# Side-chain replacements in a nanobody directed at an Ecp2-like domain

An arginine stands out at the site examined here, as the only charged residue on a patch of β-sheet bordered by loops. It belongs to the target, an Ecp2 effector protein-like domain-containing protein from *Parathielavia appendiculata*. All structures and binding effects below were computed, and none is an experimental observation.

Target sequence, possibly a single domain: MRRLDLYQPELGASPKVDDCWRLHDNIAGDGTWTVSGWVQRTLATYGTCAVGVQSGTLELFKVGNGDIRALMRDSIQKFGGAGVVGAAGRMECQVVGVGTTTVYWGIYHT

Starting nanobody: QVQLQESGGGLVQPGGSLRLSCAASGTDEILLEMGWYRQAPGKERELVASILIFGDADYAESVEGRFTISRDNVKNTLYLQMNSLKPEDTAMYYCRDYEYGSWGQGTQVTVSS

Modelled complex:
């Protein structure tokens, strides 16, 4: 079972909610990123806020803009009550070619 | 189903440094959130630091600025760099995985003259 876990640190380890909303809004449209899964890849940043992905596969995978906006909105709404937010979770992404892989995502401080 | 093994504890003088490691095994999945706890004799186990999968970290106030939590997702290993150690940091240090609730066996840190 996938679990969305968040903690709300008191100091600069978590990004500001306002920066994460601006990042969310900057990710416009229905585009995709094509990403290598071996290492952490930061997809976009704004101010203190970054969003990124990682998998354990050698295959390139695709991450949709709409899916990233949704996970950011859900994370901010659920966990952003103190003005900062950090979050992580899992999603299934399509590999380049055939099939899917589990992709780990996070919202974290720049 | 996740097994956690801490290492790197030992005896150190005040002001010294130690680096703890926690290797996770028994899963190919990257753990979303992990943390270090400590327990001194006669006290309750307390959170020292925790970290999300991509490095968003939180610290207990008593260790802020002295300890740094980090992780290597490729090796599935958690670290705690402990600097400026004080006698009050003497405790058994435990690694925890929040997803499955697993604990390691602990590694002893003793800060003494």
């Amino acid at each position: 079972m996938r679990r969305l876990d968040l903690y709300q640190p008191e100091l600069g380890a978590s990004p500001k909610v306002d920066d994460c909303w601006r990042l969310h809004d900057n990710i416009a449209g229905d585009g995709t990123w094509t990403v290598s899964g071996w290492v952490q890849r930061t997809l976009a940043t704004y101010g203190t806020c970054a969003v990124g992905v990682q998998s354990g596969t050698l295959e390139l995978f695709k991450v949709g803009n709409g899916d990233i906006r949704a996970l950011m909105r859900d994370s901010i709404q659920k966990f952003g009550g103190a003005g900062v937010v950090g979050a992580a979770g899992r999603m299934e992404c399509q590999v380049v070619g055939v099939g899917t892989t589990t992709v780990y995502w996070g919202i974290y401080h720049t | 189903q996740v097994q956690l093994q801490e290492s790197g504890g030992g005896l150190v003088q005040p002001g010294g440094s130690l680096r703890l490691s926690c290797a996770a095994s028994g899963t190919d999945e990257i753990l979303l959130e992990m943390g270090w706890y400590r327990q001194a004799p006669g006290k309750e186990r307390e959170l020292v630091a925790s970290i999300l999968i991509f490095g968003d970290a939180d610290y207990a106030e008593s260790v802020e600025g002295r300890f740094t939590i980090s992780r290597d997702n490729v090796k599935n290993t958690l670290y705690l760099q402990m600097n400026s150690l004080k006698p009050e940091d003497t405790a058994m240090y435990y690694c925890r995985d929040y997803e499955y609730g697993s604990w390691g066996q602990g590694t002893q840190v003793t800060v003494s003259s």

Numbering is sequential along each chain and follows no antibody scheme. At each step, a script made replacements in the current lead, the best binder so far, and the variant was compared with that lead.

## Step 1: p.Leu52Val + p.Tyr98Lys + p.Glu99Gln

The binder's Leu52, in CDR2, rested on target Tyr7, Gly86 and Ala87. In CDR3, Tyr98 had no stable contact, and Glu99 formed a salt bridge with target Arg90. The variant ranked far worse and yielded no reliable pose. Neutralising the glutamate may have contributed, but the three replacements could not be separated.

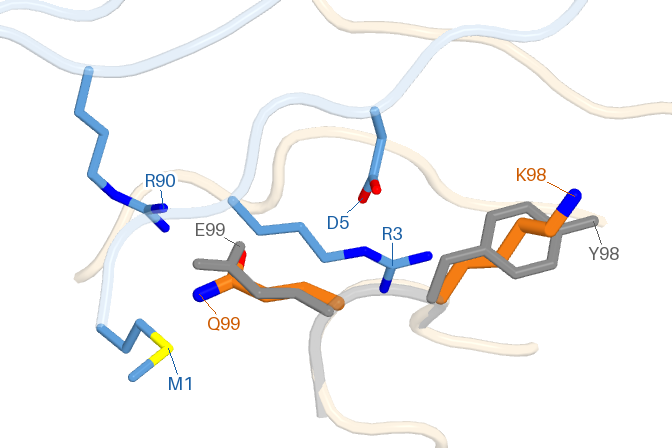
Binder p.Glu99Gln + p.Tyr98Lys, overlaid on the earlier pose near target Asp5 and Arg90, with old side chains gray, new ones orange and target residues blue. Each close-up shows one of several predicted models, with close polar atoms joined by dashes; the text goes by what most predictions agree on, which may be fewer bonds.

## Step 2: p.Glu99Ser

Here only Glu99, the CDR3 partner of target Arg90, was replaced. Binding was predicted to be severely impaired, and again no dependable pose emerged. Short, neutral serine cannot form a salt bridge, which suggests that this charge pair helped anchor the nanobody.

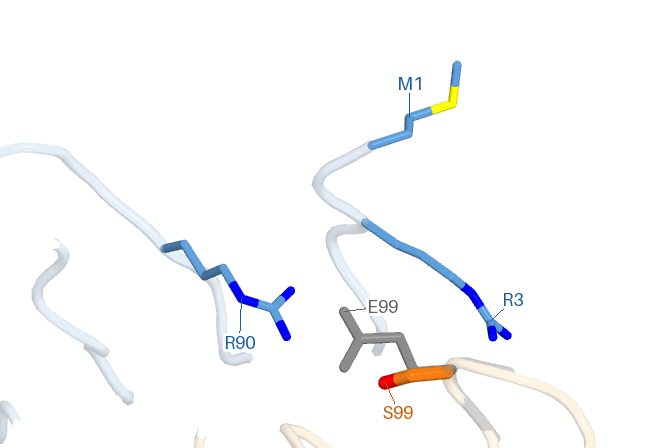
Binder p.Glu99Ser, overlaid on the earlier pose near target Arg3 and Arg90.

## Step 3: p.Leu52Thr + p.Ile53Leu + p.Asp56Ser

Within CDR2, Leu52 lay against target Tyr7, Gly86 and Ala87, and Ile53 against target Tyr104. Asp56 hydrogen-bonded to target Tyr7 and Ser14 and touched Tyr108. The modelled interface deteriorated. In a shifted pose, Thr52 met target Pro9 and Leu53 kept Tyr104, while Ser56 only grazed the surface. The lost hydrogen bonds and smaller residue 52 were both plausible causes.

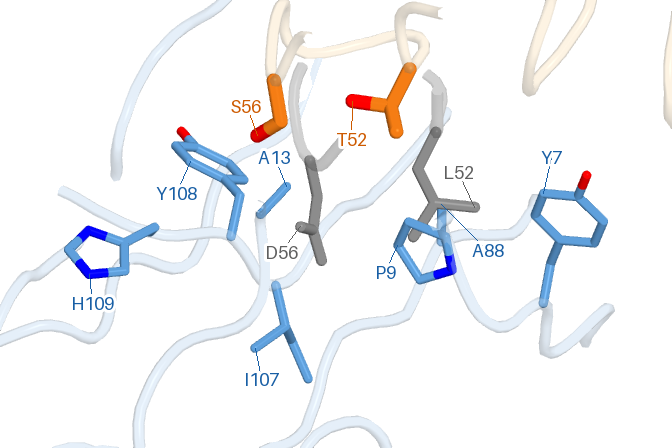
Binder p.Asp56Ser + p.Leu52Thr with target Tyr7, Pro9, Ala13 and Tyr108.

## Step 4: p.Ser50Leu

Ser50, in CDR2, scarcely reached target Tyr7. With leucine there, the design ranked better and became the current lead. Leu50 packed against target Leu11, as did the binder's Asp58, which left Pro9. The larger, nonpolar side chain probably covered a hydrophobic surface beyond the reach of serine.

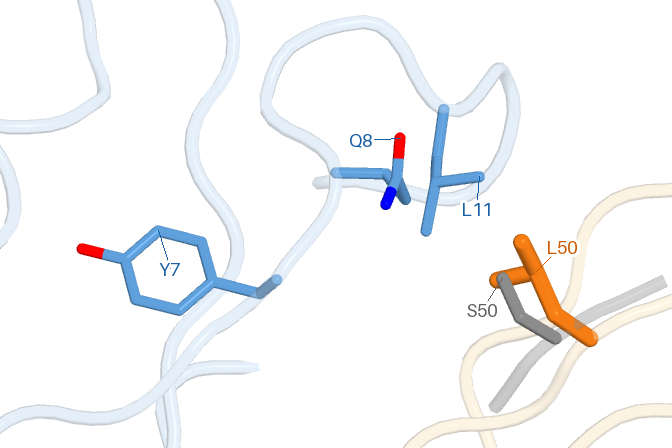
Binder p.Ser50Leu with target Tyr7, Gln8 and Leu11.

## Step 5: p.Leu52Arg + p.Asp56Arg + p.Ala57Pro

In the new lead's CDR2, Leu52 touched target Gly86, and Ala57 brushed target Ala13. Asp56 contacted target Ala13, Tyr108 and His109, hydrogen-bonding to the last one's backbone. The replacements were predicted to improve binding, and all were carried forward.

Arg52 lay along target Leu6 and bonded to its backbone, Arg56 bonded to the backbone of target Thr110, and Pro57 had no lasting contact. The binder's Ile53 gained a backbone hydrogen bond to target Gln40. Arginine's length and hydrogen-bond donors may have suited the exposed main chain, although no single replacement could be credited.

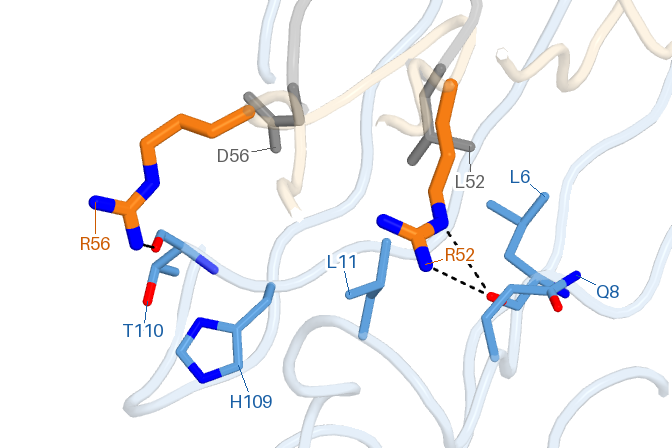
Binder p.Asp56Arg + p.Leu52Arg near target Leu6 and Thr110, with the old binder overlaid on the new pose.

## Step 6: p.Glu33Gln + p.Gly55Ala + p.Tyr98Asp

Glu33, in CDR1, touched target Leu6 and hydrogen-bonded to Gln8. The binder's Tyr98 also leaned on that glutamine, while Gly55, in CDR2, skimmed target Tyr108. By the model, this variant was less likely to bind. Gln33 met target Pro9 instead, Ala55 remained marginal, Asp98 had no stable partner, and the Ile53 bond to target Gln40 disappeared. A looser hold on the target's N-terminal loop may have been responsible.

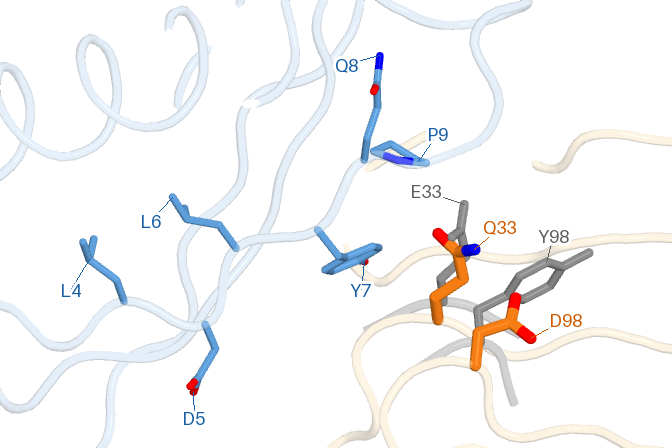
Binder p.Glu33Gln + p.Tyr98Asp with target Leu6, Gln8 and Pro9.

## Step 7: p.Arg52Thr + p.Ile53Leu + p.Tyr98Asp

The binder's Arg52 held target Leu6, Ile53 engaged target Gln40 and Tyr104, and Tyr98 touched target Gln8. A much weaker binder was expected from this combination. The pose moved, and although Leu53 preserved both contacts, Thr52 lay on target Pro9 instead of Leu6. Asp98 made a backbone hydrogen bond to target Tyr7 but approached Glu10, so charge repulsion may have compounded the loss of arginine.

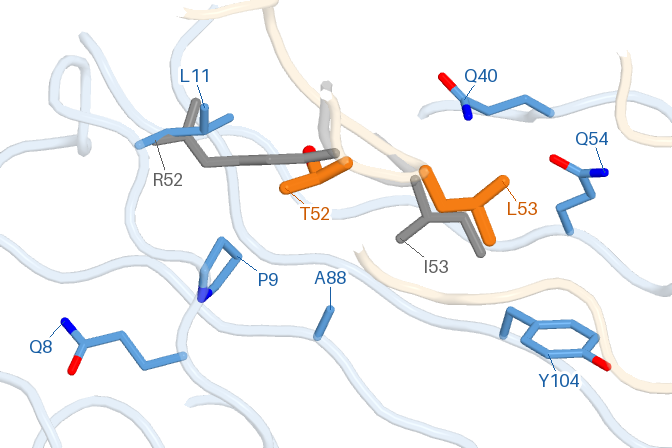
Binder p.Ile53Leu + p.Arg52Thr with target Pro9, Gln40 and Tyr104.

## Step 8: p.Phe54Asp + p.Tyr98Thr

Phe54, in CDR2, nestled among target Gln40, Gly52, Val53, Gln54, Tyr104, Trp105, Gly106 and Tyr108, while the binder's Tyr98 touched target Gln8. The design ranked far worse, with no trustworthy pose. Putting a small, charged group into an uncharged pocket was the likelier cause, though it was not tested alone.

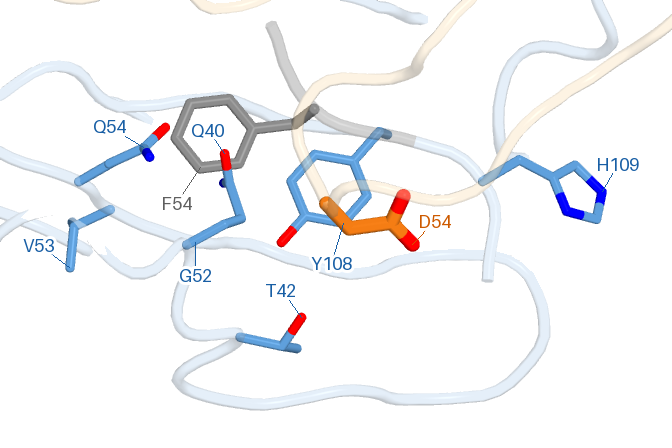
Binder p.Phe54Asp with target Gln40, Gly52, Val53, Gln54 and Tyr108.

## Step 9: p.Arg52Thr + p.Arg56Ser

These CDR2 arginines bonded to the target backbone at Leu6 and Thr110, respectively. The modelled interface deteriorated sharply. Thr52 had no persistent contact, Ser56 hardly reached target Tyr108, and a shift in pose brought the binder's Glu99 near the like-charged target Asp5. The shorter side chains apparently could not span the same gaps.

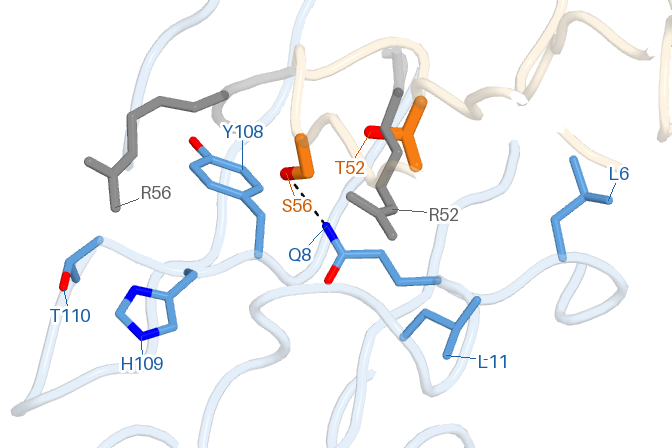
Binder p.Arg52Thr + p.Arg56Ser with target Leu6, Tyr108 and Thr110.

## Step 10: p.Glu33Phe + p.Tyr59Phe

The binder's Glu33 contacted target Leu6 and Gln8, whereas Tyr59, in CDR2, only brushed target Leu11. The model judged the variant more likely to bind, and it became the current lead. Phe33 packed against target Leu4 and Leu6, framework Leu47 gained target Gln8, and Phe59 stayed peripheral. An aromatic ring plausibly suited the two leucines better than a carboxylate, although a contribution from Phe59 could not be excluded.

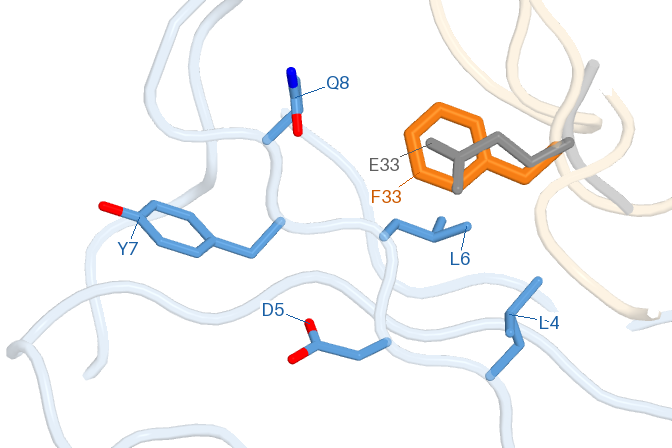
Binder p.Glu33Phe with target Leu4, Leu6 and Gln8.

## Step 11: p.Ile30Leu + p.Leu32Arg + p.Tyr98Ser

In CDR1, Ile30 made backbone hydrogen bonds to target Arg90 and Tyr104 and packed on the tyrosine. Leu32 lay among target Leu4, Ala88, Arg90 and Tyr104, and the binder's Tyr98 grazed target Leu4 and Gln8. Predicted binding was greatly impaired. Leu30 lost stable contact, Arg32 retained only target Tyr104, and Ser98 remained marginal. The salt bridge from the binder's Glu29 to target Arg90 also broke, perhaps because a second positive charge nearby displaced CDR1.

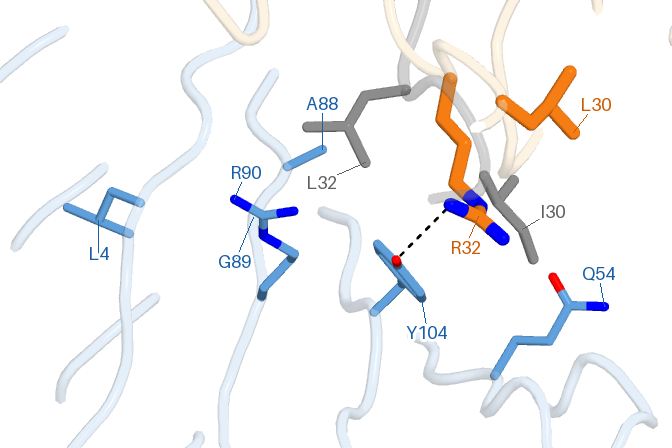
Binder p.Leu32Arg + p.Ile30Leu with target Leu4, Ala88, Arg90 and Tyr104.

## Step 12: p.Phe54Tyr

The binder's Phe54, seated in the pocket between target Gln40 and Tyr108, received a hydroxyl group. The resulting design ranked worse. Tyr54 kept the same neighbours and added hydrogen bonds to the backbone of target Gln54 and Tyr104, while the binder's Leu32 lost Tyr104. These contacts did not clearly explain the result; burying the hydroxyl may have cost more than its bonds repaid.

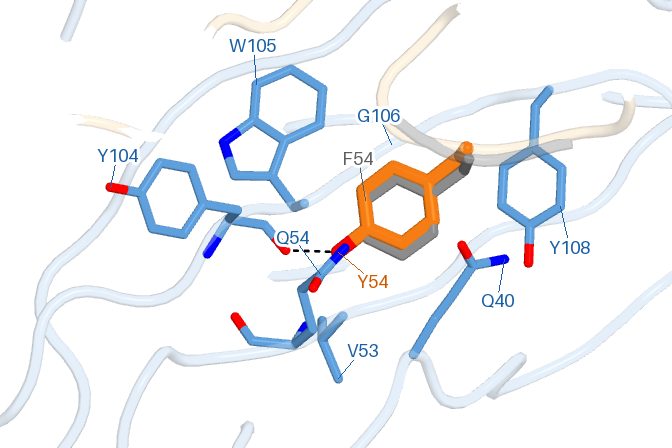
Binder p.Phe54Tyr with target Gln40, Gln54, Tyr104 and Tyr108.

## Step 13: p.Leu50Phe

The binder's Leu50 was now packed against target Gln8 and Leu11. The phenylalanine variant was expected to be a weaker binder. Phe50 made only glancing contact with target Leu11, and neighbouring Arg52 lost its hold on target Leu6. The rigid ring probably fitted this space less well than leucine.

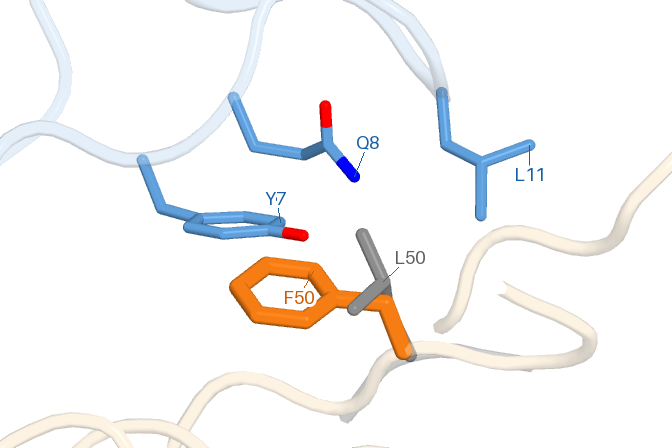
Binder p.Leu50Phe with target Tyr7, Gln8 and Leu11.

## Step 14: p.Ile30Thr + p.Leu31Tyr + p.Leu32Ile

Along CDR1, Ile30 bonded to target Arg90 and Tyr104, Leu31 skimmed that arginine, and Leu32 touched both as well as target Leu4 and Ala88. By the model, binding became far less likely. Thr30 kept only faint contacts, Tyr31 had no stable partner, and Ile32 packed on target Ala88, Gly89 and Tyr104 without reaching Leu4. The loop appeared sensitive to side-chain shape, though the individual effects were unresolved.

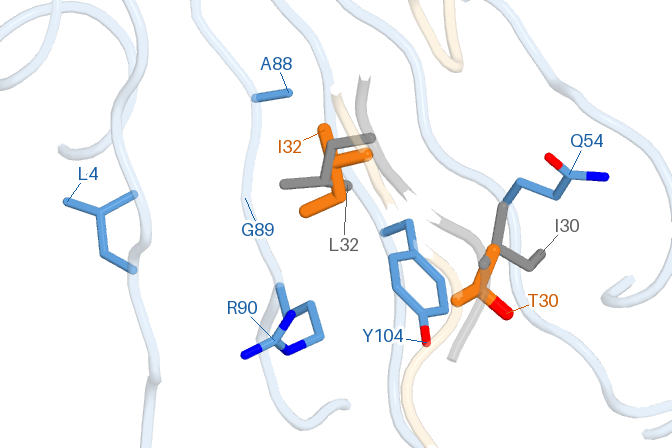
Binder p.Leu32Ile + p.Ile30Thr with target Leu4, Ala88, Arg90 and Tyr104.

## Step 15: p.Ile30Glu

Ile30, with its backbone bonded to target Arg90 and Tyr104, was replaced alone. The variant ranked far worse. Glu30 preserved those bonds and the tyrosine packing, and even added a hydrogen bond to target Gln54, so its own contacts did not explain the decline. The binder's Leu32 and Phe33 both lost target Leu4, suggesting that the charge unsettled nearby packing.

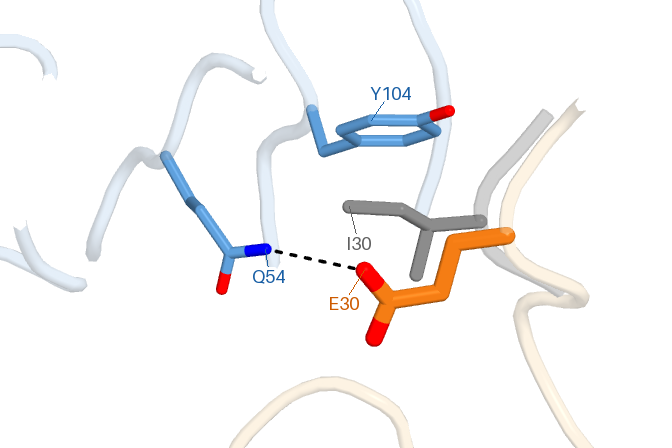
Binder p.Ile30Glu with target Gln54 and Tyr104.

## Step 16: p.Leu50Ser + p.Arg52Thr

In CDR2, Leu50 covered target Gln8 and Leu11, and Arg52 held target Leu6. A large deterioration of the modelled interface followed. Ser50 scarcely touched target Gln8, Thr52 had no stable contact, and framework Leu47 lost target Gln8 and Leu11. Both new side chains were presumably too short to hold the target's N-terminal loop.

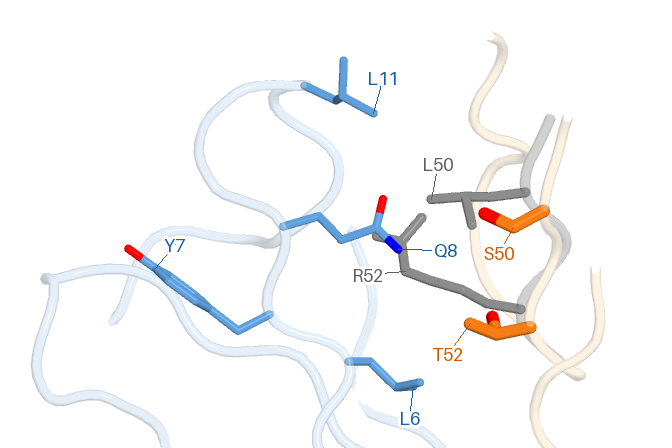
Binder p.Arg52Thr + p.Leu50Ser with target Leu6, Gln8 and Leu11.

## The resulting design and what the target favors

The best design was the lead from step 10, carrying p.Glu33Phe + p.Ser50Leu + p.Leu52Arg + p.Asp56Arg + p.Ala57Pro + p.Tyr59Phe. It ranked far better than the start, and its interface was predicted with confidence.

Final nanobody: QVQLQESGGGLVQPGGSLRLSCAASGTDEILLFMGWYRQAPGKERELVALIRIFGRPDFAESVEGRFTISRDNVKNTLYLQMNSLKPEDTAMYYCRDYEYGSWGQGTQVTVSS

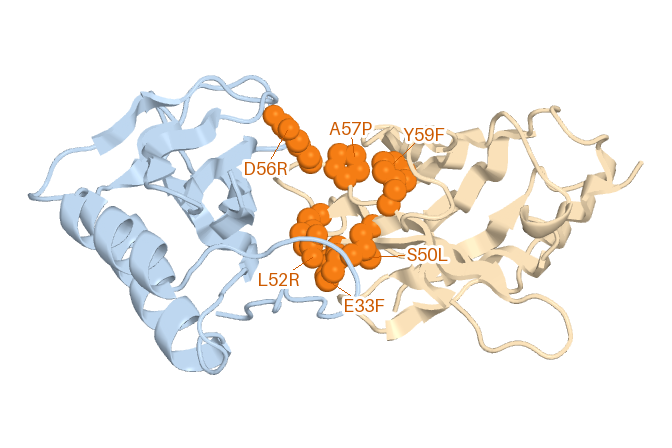
The final complex, with the target pale blue, the binder pale orange and side chains that differ from the start as orange spheres.

On the target's sheet, the predictions favored phenylalanine at binder position 54, filling the pocket beside target Tyr104 and Tyr108. They also favored Glu99 opposite target Arg90, which the binder's Glu29 engaged too, with nonpolar Ile30 and Leu32 packed on target Tyr104.

Along the target's N-terminal loop, they favored binder Leu50 against Leu11, Phe33 against Leu4 and Leu6, and a long hydrogen-bond donor, Arg52, at the Leu6 backbone. The last two were supported only by combined replacements. Evidence for the binder's Arg56, Pro57 and Phe59 was thinner, since none was a steady contact in the final model.

The predictions argued against removing the charge at binder position 99, adding charge at 30 or a hydroxyl at 54, and placing either serine or a bulky ring at 50. Every variant with a short side chain at 52 also ranked lower. Extra hydrogen bonds were not enough to improve predicted binding where the surrounding nonpolar packing suffered.